# Shaping a nanobody against a Mucispirillum HPt domain

A proline lodged within a helix, an unusual place for one, marks the site considered here on an HPt domain-containing protein from Mucispirillum. Around it lies a helical surface that mixes small, hydrophobic and charged side chains. The binder is a nanobody (VHH). Every structure and binding effect described below is computed rather than measured.

Target sequence: MKVDMETLAKSTGISNIEQLKGFVNDFFTICSKDLARIPQVIEKGDNEALIRHSHNIYGAAYRLRLEDIKQAAACLVRAANNMETEKYDKLYDELAEVFTTSSLDYKETA

Starting nanobody sequence: QVQLQESGGGLVQAGGSLRLSCAASGSISSNNLRGWYRQAPGKQREFVAISFLDVEDEAGSVKGRFTISRDNAKNTVYLQMNSLEPEDTAVYYCNVILARGRYWGQGTQVTVSA

The two are predicted to dock like this:
């Protein structure tokens, strides 16, 4: 997804652009650790950890109005809450793709 | 287009070591998510290791024995596999996520004999 600071400032209500950049930097740094942990917790069948990591990404994306990441994370959170284990790999792949492509787009324009 | 080429697989006795390499054609950086997965006969593909920014992690079943690393100058990610067990026998795949999407290698066979 495109990460544009002026658009995010309006949608989040955060008028201080340097503070907003700090939050977006923290989002990609902190949530990349959650993203990197998800394949292992799926492999172990640790559904509580799957919910925790995917929900952390969802909540942070929601607060920053990062809508495509939020939607992909929400899909994984819903599947995990419903124990739809057959969907985990596909939904993780979709979340990982949108997260990583958005991170690359943000770093190119920041 | 990015192409991934795994190498370093082979036949090894239990307790031995192998180092897998995944060389990428094209422009790839530490900002790209890279992973190692494996698929044993009759089993689903499973996670082995991941490298993303400053995060490197390995599956619990291989932690302490396998180590992911990379050489950004060579566009290559490595999987150092030590203390190999017959249960590690599988085709090992690497992947990368670019701005355009996720890409997979062709796989390399690792066979560990008792």
């Amino acid at each position: 997804m495109k990460v544009d600071m002026e658009t995010l400032a309006k949608s989040t209500g955060i008028s201080n652009i340097e503070q907003l950049k700090g939050f977006v930097n923290d989002f990609f740094t902190i949530c990349s650790k959650d993203l990197a942990r998800i394949p292992q917790v799926i492999e172990k069948g640790d559904n509580e950890a799957l919910i925790r990591h995917s929900h952390n990404i969802y909540g942070a994306a929601y607060r920053l109005r990062l809508e495509d990441i939020k939607q992909a994370a929400a899909c994984l959170v819903r599947a995990a809450n419903n124990m739809e284990t057959e969907k985990y790999d596909k939904l993780y792949d979709e979340l990982a793709e949108v997260f990583t492509t958005s991170s690359l787009d943000y770093k190119e324009t920041a | 287009q990015v192409q991934l080429q795994e190498s370093g697989g082979g036949l090894v006795q239990a307790g031995g070591s192998l180092r897998l390499s995944c060389a990428a054609s094209g422009s790839i950086s530490s900002n790209n998510l890279r992973g190692w997965y494996r698929q044993a006969p009759g089993k689903q593909r499973e996670f082995v290791a991941i490298s993303f920014l400053d995060v490197e992690d390995e599956a619990g079943s291989v932690k302490g024995r396998f180590t992911i690393s990379r050489d950004n100058a060579k566009n290559t990610v490595y999987l150092q596999m030590n203390s190999l067990e017959p249960e590690d026998t599988a085709v090992y795949y690497c992947n990368v996520i670019l701005a355009r999407g996720r890409y997979w290698g062709q796989g390399t066979q690792v066979t560990v004999s008792a």

Residues are numbered sequentially along each chain, not by an antibody convention, and every replacement is in the nanobody. At the outset, its framework F47 rests on target P39 and Q40. In CDR2, I50, F52 and V55 cover a patch around target A36, and D57 forms a salt bridge with target R37. In CDR3, I97 lies against target A96 and E97, and R102 pairs with target D93. Each mutant is compared with the working design, the best one found up to that point.

1. Here N32W and F52N together lower predicted binding. The nanobody's N32, in CDR1, only grazes target L104, whereas F52 lies against target S32, L35 and F99. The mutant has no dependable pose, so its contacts cannot be read. A polar amide may be a poor substitute on this largely hydrophobic patch, but the tryptophan could also be responsible. Neither replacement is kept.

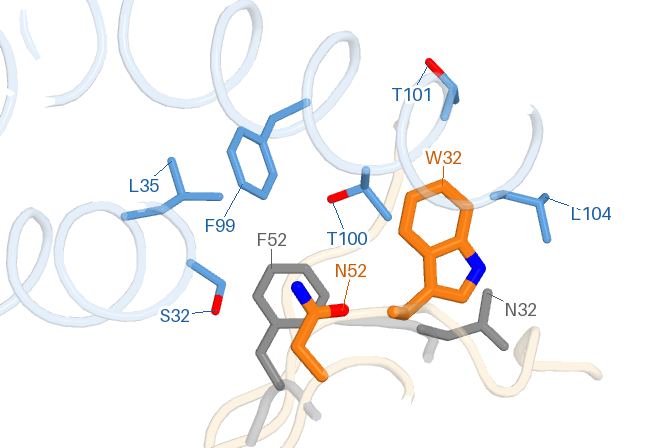
F52N and N32W are shown near target S32, L35, F99 and L104, with old side chains gray, new ones orange and target residues blue. Dashes in these pictures mark polar contacts in a single prediction; the text counts only contacts that most of the models share.

2. Owing to N31W and E58Y, the modelled complex weakens. Both original residues are peripheral: N31 in CDR1 brushes target T100, L104 and K107, and E58 in CDR2 brushes target Q40. Large rings might extend such contacts, yet the mutant cannot be placed reliably on the target, and the cause remains open. The pair is dropped.

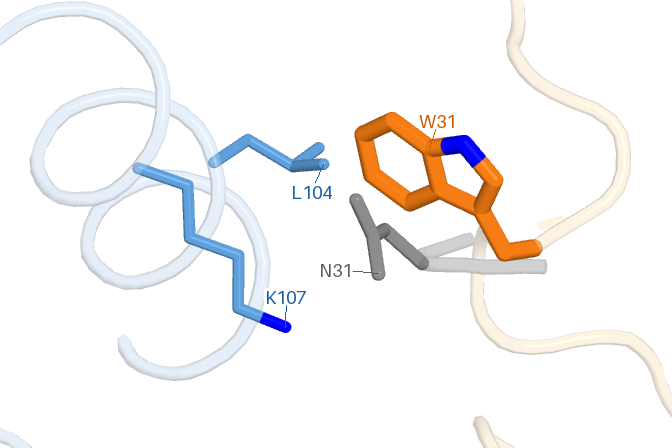
N31W is shown near target L104 and K107, with the mutant overlaid on the earlier pose.

3. With I50W, the nanobody is predicted to bind more weakly than the working design. I50 in CDR2 sits against target A36, and no trustworthy pose emerges with tryptophan in its place. The indole ring is probably too large for a position so close to the helix. Isoleucine stays.

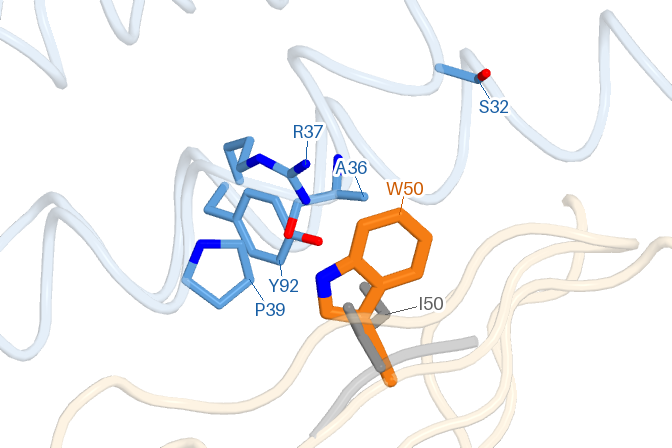
I50W is overlaid on the earlier pose, near target A36, P39 and Y92.

4. The CDR3 pair I97D and A99L seems to diminish predicted affinity. The nanobody's I97 rests on target A96 and E97, while its A99 scarcely reaches target T101. The mutant's placement is uncertain. Aspartate would remove hydrophobic surface and bring negative charge to an acidic helix, a plausible penalty that cannot be separated from the effect of the leucine. Both are discarded.

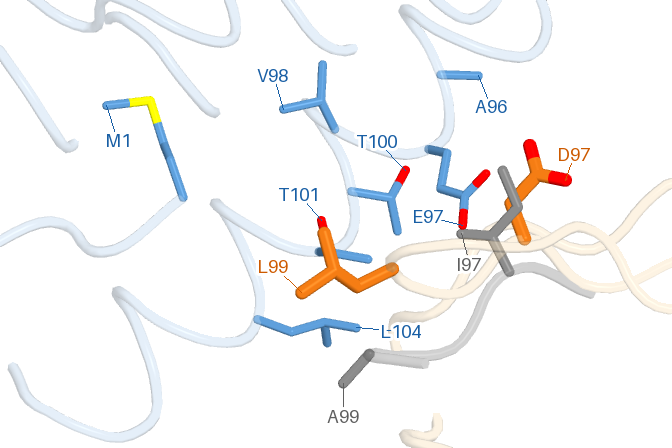
I97D and A99L are overlaid on the earlier pose, near target A96, E97 and T101.

5. Here F52L and V55L reduce computed binding. In the working design, F52 contacts target S32, L35 and F99, and V55 contacts target K33 and A36. The mutant yields no reliable pose even though both positions stay hydrophobic. Side-chain shape may therefore matter at one or both, and the working design is unchanged.

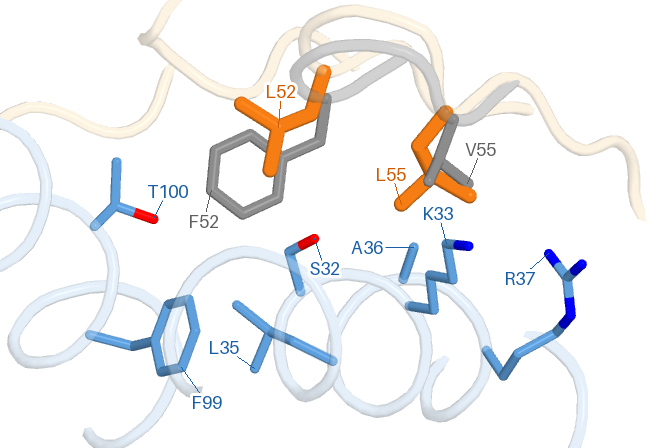
F52L and V55L are overlaid on the earlier pose, near target S32, K33, L35, A36 and F99.

6. With F52S and R102K, the predicted complex weakens. Serine gives up the ring that lies on target S32, L35 and F99. Lysine preserves the charge that pairs with target D93, but lacks the flat, multiply hydrogen-bonding guanidinium group of arginine. No settled pose is available to distinguish these effects, and neither replacement is retained.

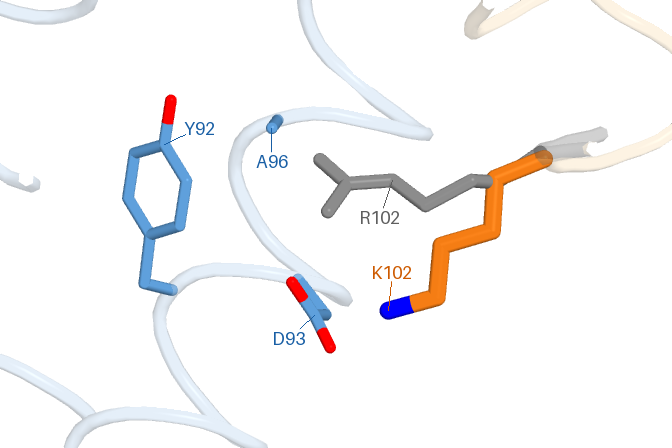
R102K is overlaid on the earlier pose, near target Y92, D93 and A96.

7. Carrying A99R and G101Q in CDR3, the nanobody is predicted to bind more strongly than the working design. Its A99 only skims target T101, whereas R99 makes a backbone hydrogen bond to target E97. Its G101 lightly touches E97, and Q101 has no persistent contact.

Other parts of the interface shift too. The nanobody's N31 settles on target L104, L53 meets target T100, and the F47 backbone hydrogen-bonds to target E43, while V55 leaves target K33 and A36. The gain may reflect this broader reseating, and it cannot be assigned to either replacement alone. Both enter the working design.

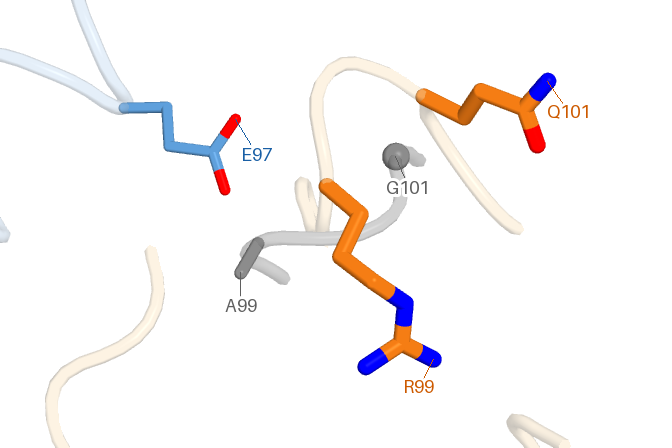
A99R and G101Q are shown near target E97, with the previous nanobody overlaid on the new pose.

8. The CDR2 pair F52V and D57Y seems to enhance predicted affinity. F52, which by now touches target S32, L35, A36 and T100, gives way to a valine that retains only A36. Y57 gives up the salt bridge of D57 to target R37, but lies against A36 and R37 and hydrogen-bonds to target Q40. Elsewhere, the nanobody's V55 regains target K33 and L53 loses target L104.

Tyrosine plausibly suits this spot because its ring can cover nonpolar surface while its hydroxyl reaches a polar partner. The contribution of each replacement is unresolved, but the phenylalanine is evidently dispensable in this combination. Both are carried forward.

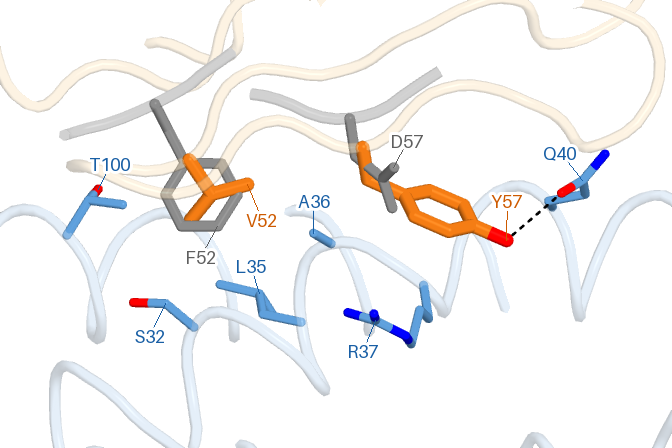
F52V and D57Y are shown with target S32, L35, A36, R37, Q40 and T100.

9. Here I97Y and R99Y sharply lower predicted binding. The nanobody's I97 now rests on target D93, and Y97 reaches both D93 and target E97. Meanwhile Y99 loses the backbone hydrogen bond of R99 and finds no stable partner. One reading is that a bulky ring at position 97 displaces the loop, although this pair alone cannot establish that. The mutant is set aside.

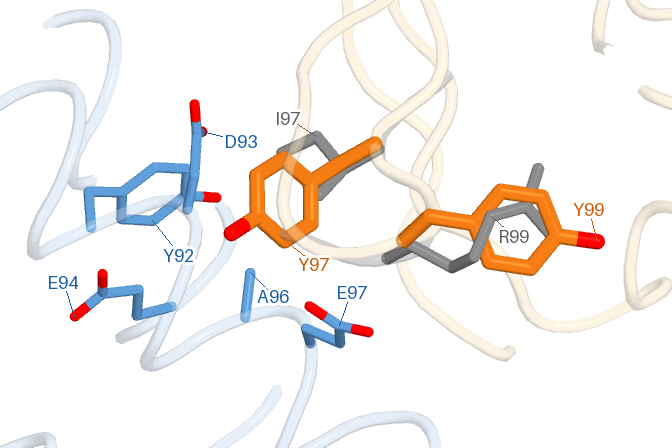
I97Y and R99Y are shown near target Y92, D93, A96 and E97.

10. Owing to L33V, the modelled complex strengthens. L33 in CDR1 lies against target Y92, whereas the shorter valine merely brushes target A96 and T100. The new contacts appear in CDR2, where I50 reaches target P39 and V52 adds target S32 and L35. Trimming one side chain apparently lets its neighbors sit closer to the target. V33 joins the working design.

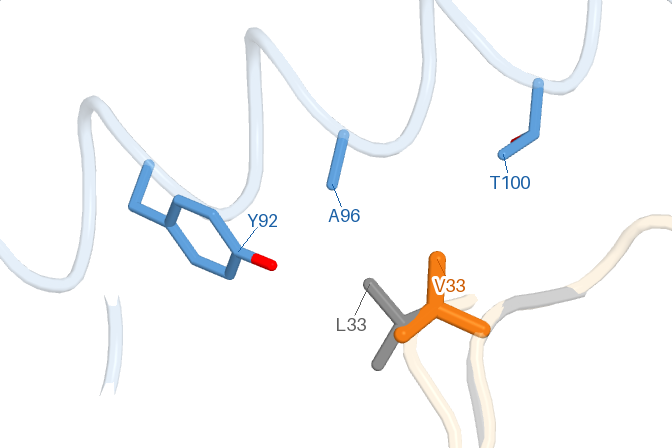
L33V is shown with target Y92, A96 and T100.

11. With N32Q, the nanobody is expected to bind about as strongly as the working design. Its N32 has no lasting contact, and the longer glutamine just reaches target T100. The neighboring N31 gains a hydrogen bond to the T100 backbone. Such a bond at the edge may offer little over one to water, and the replacement is not adopted.

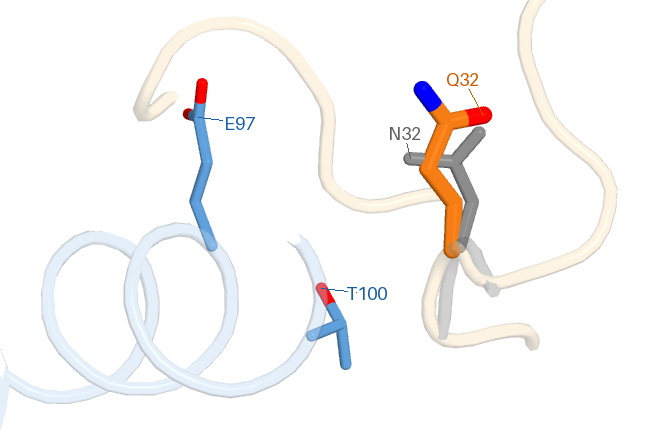
N32Q is shown near target E97 and T100.

12. The pair A59Q and R99Y seems to leave predicted affinity intact. Position 59 in CDR2 grazes target Q40 with either side chain, and the nanobody's L53 gains contact with target F28. Y99 keeps the hydrogen bond to target E97, as is reasonable for a bond made by the backbone. This tolerance points to I97Y as the likelier cause of the loss in mutant 9, although the background has since changed. The working design stands.

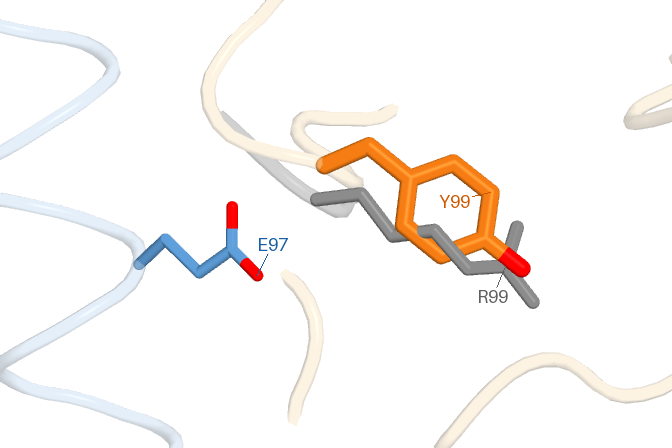
R99Y is shown beside target E97.

13. Here R102E greatly lowers predicted binding. In the working design, R102 lies against target D89 and D93 and forms salt bridges with both. Glutamate leaves the nanobody without a credible pose, most likely because it removes those bridges and sets a negative charge beside the aspartates. Arginine is retained.

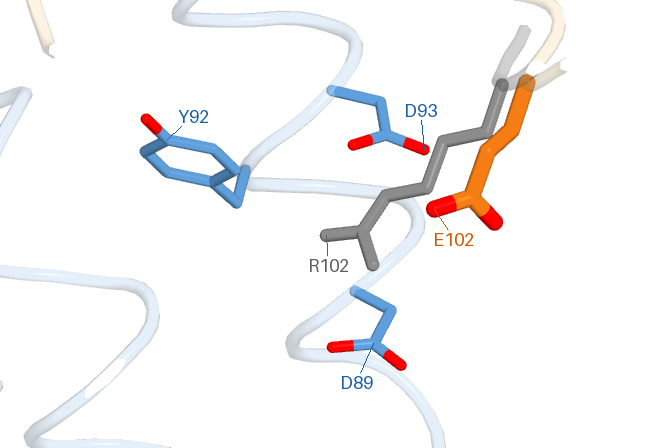
R102E is overlaid on the earlier pose, near target D89, Y92 and D93.

14. With N32Y and L98M, the computed complex weakens. Neither asparagine nor tyrosine at nanobody position 32 holds a contact, and both leucine and methionine at CDR3 position 98 only skim target E97. Farther away, V52 loses touch with target S32. The local contacts do not explain the decline, and the pair is dropped.

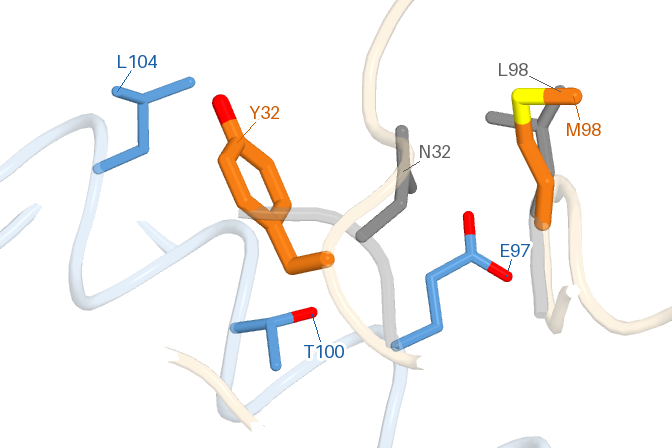
L98M and N32Y are shown near target E97, T100 and L104.

15. Bearing I97V, the nanobody is predicted to bind more weakly than the working design. Its I97 now spans target Y92, D93 and A96, but valine, shorter by one carbon, keeps only D93. Together with the aspartate and tyrosine mutants, this suggests a position that needs a hydrophobic side chain of closely matched size. Isoleucine remains.

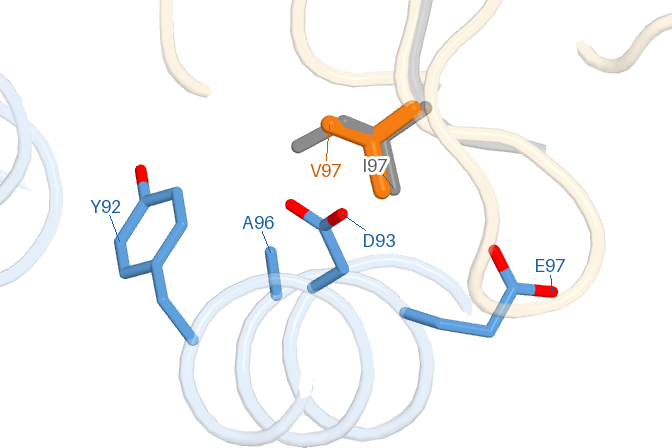
I97V is shown with target Y92, D93, A96 and E97.

16. The pair N31D and I50F seems to diminish predicted affinity severely. The nanobody's N31 rests on target L104, and I50 fits against target A36 and P39. The mutant cannot be positioned with any assurance. Crowding by phenylalanine would agree with the result for I50W, but the new charge at position 31 may also contribute. Neither is kept.

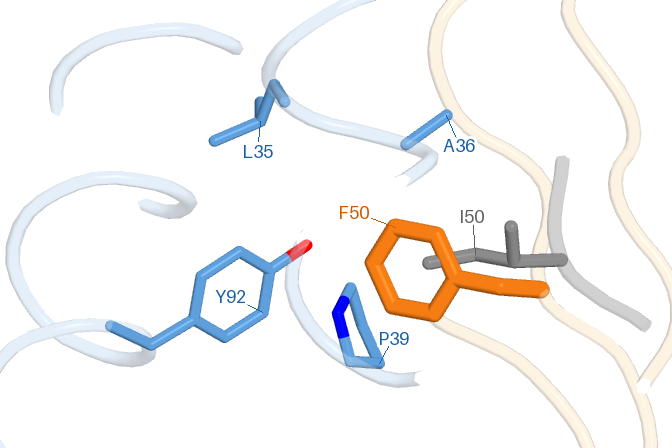
I50F is shown near target L35, A36, P39 and Y92.

17. Here R102I lowers predicted binding by a wide margin. Isoleucine cannot reproduce the salt bridges to target D89 and D93, and no dependable pose results. Unlike glutamate, it introduces no repulsion, so losing the arginine appears sufficient to cause a large decline. The working design keeps R102.

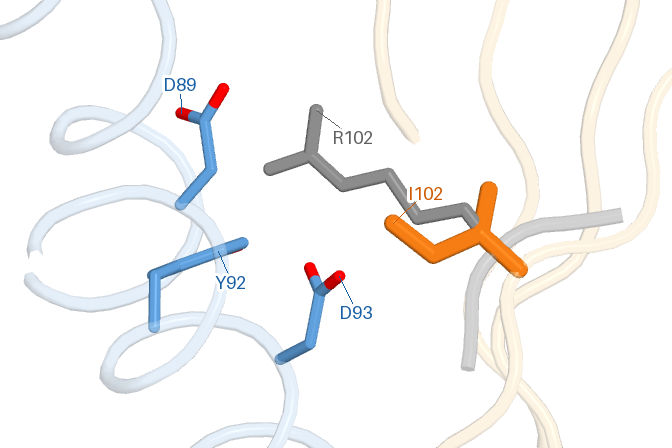
R102I is overlaid on the earlier pose, near target D89, Y92 and D93.

18. With L98Y and R100G, the modelled complex stays about as strong as before. Tyrosine at nanobody position 98, like leucine, only brushes target E97. The nanobody's R100 lies along target E94 and E97 without a salt bridge, and glycine keeps just faint contact with these and D93. Unless the two replacements offset each other, this arginine contributes much less than R102. The pair is not adopted.

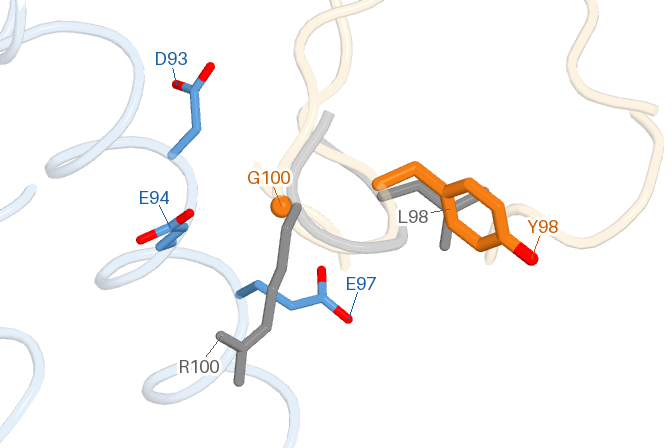
R100G and L98Y are shown near target D93, E94 and E97.

19. With Y57K, the nanobody is predicted to bind more weakly than the working design. Y57 covers target A36 and R37 and hydrogen-bonds to target Q40. Lysine keeps the A36 contact, loses the hydrogen bond and brings its positive charge close to R37. Lost packing and repulsion probably both count against it, so tyrosine stays.

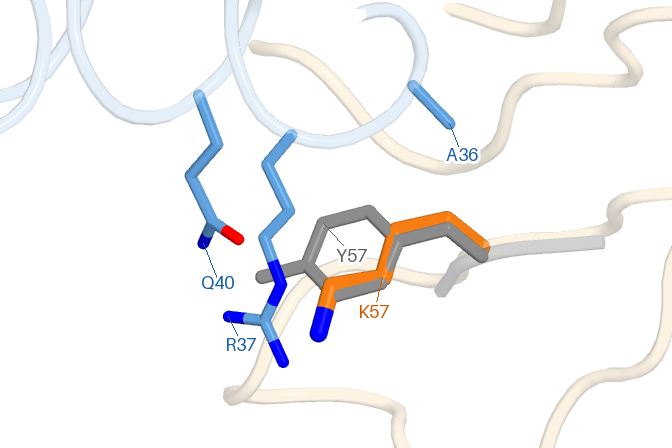
Y57K is shown with target A36, R37 and Q40.

The best design overall is mutant 10, which carries L33V, F52V, D57Y, A99R and G101Q. It is predicted to bind far better than the starting nanobody, and its interface is modelled with confidence.

Final nanobody sequence: QVQLQESGGGLVQAGGSLRLSCAASGSISSNNVRGWYRQAPGKQREFVAISVLDVEYEAGSVKGRFTISRDNAKNTVYLQMNSLEPEDTAVYYCNVILRRQRYWGQGTQVTVSA

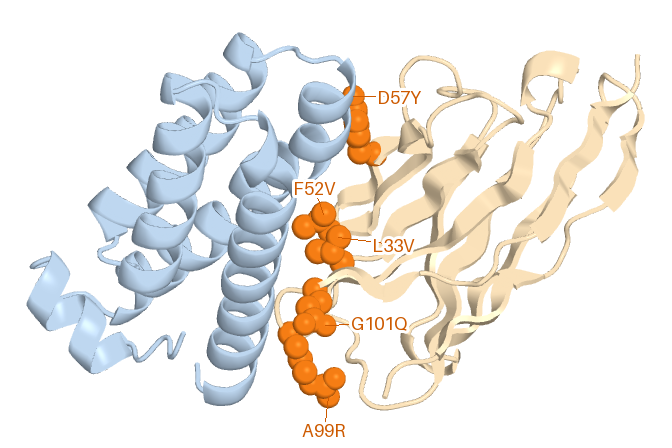
The whole final complex shows the target in pale blue and the nanobody in pale orange, with side chains that differ from the start as orange spheres.

On the acidic side of this site, the predictions favor arginine at nanobody position 102, paired with target D89 and D93, and isoleucine at position 97, fitted against target Y92, D93 and A96. On the helix bearing target S32 to Q40, they favor compact hydrophobic residues at nanobody positions 50 and 52, with valine rather than leucine at position 33 apparently letting them seat closely. Tyrosine at position 57 is preferred to lysine beside target R37 and Q40. The nanobody's F47, L53, V55 and N31 and the backbone of residue 99 complete the modelled interface, though none is tested alone. Positions 59, 99 and 100 appear more tolerant of side-chain change.

The predictions disfavor an acidic or hydrophobic residue at nanobody position 102, aromatic bulk at position 50, a smaller or probably a much larger side chain at position 97, and positive charge next to target R37. On this surface, they favor close fit and well-placed charge over added size.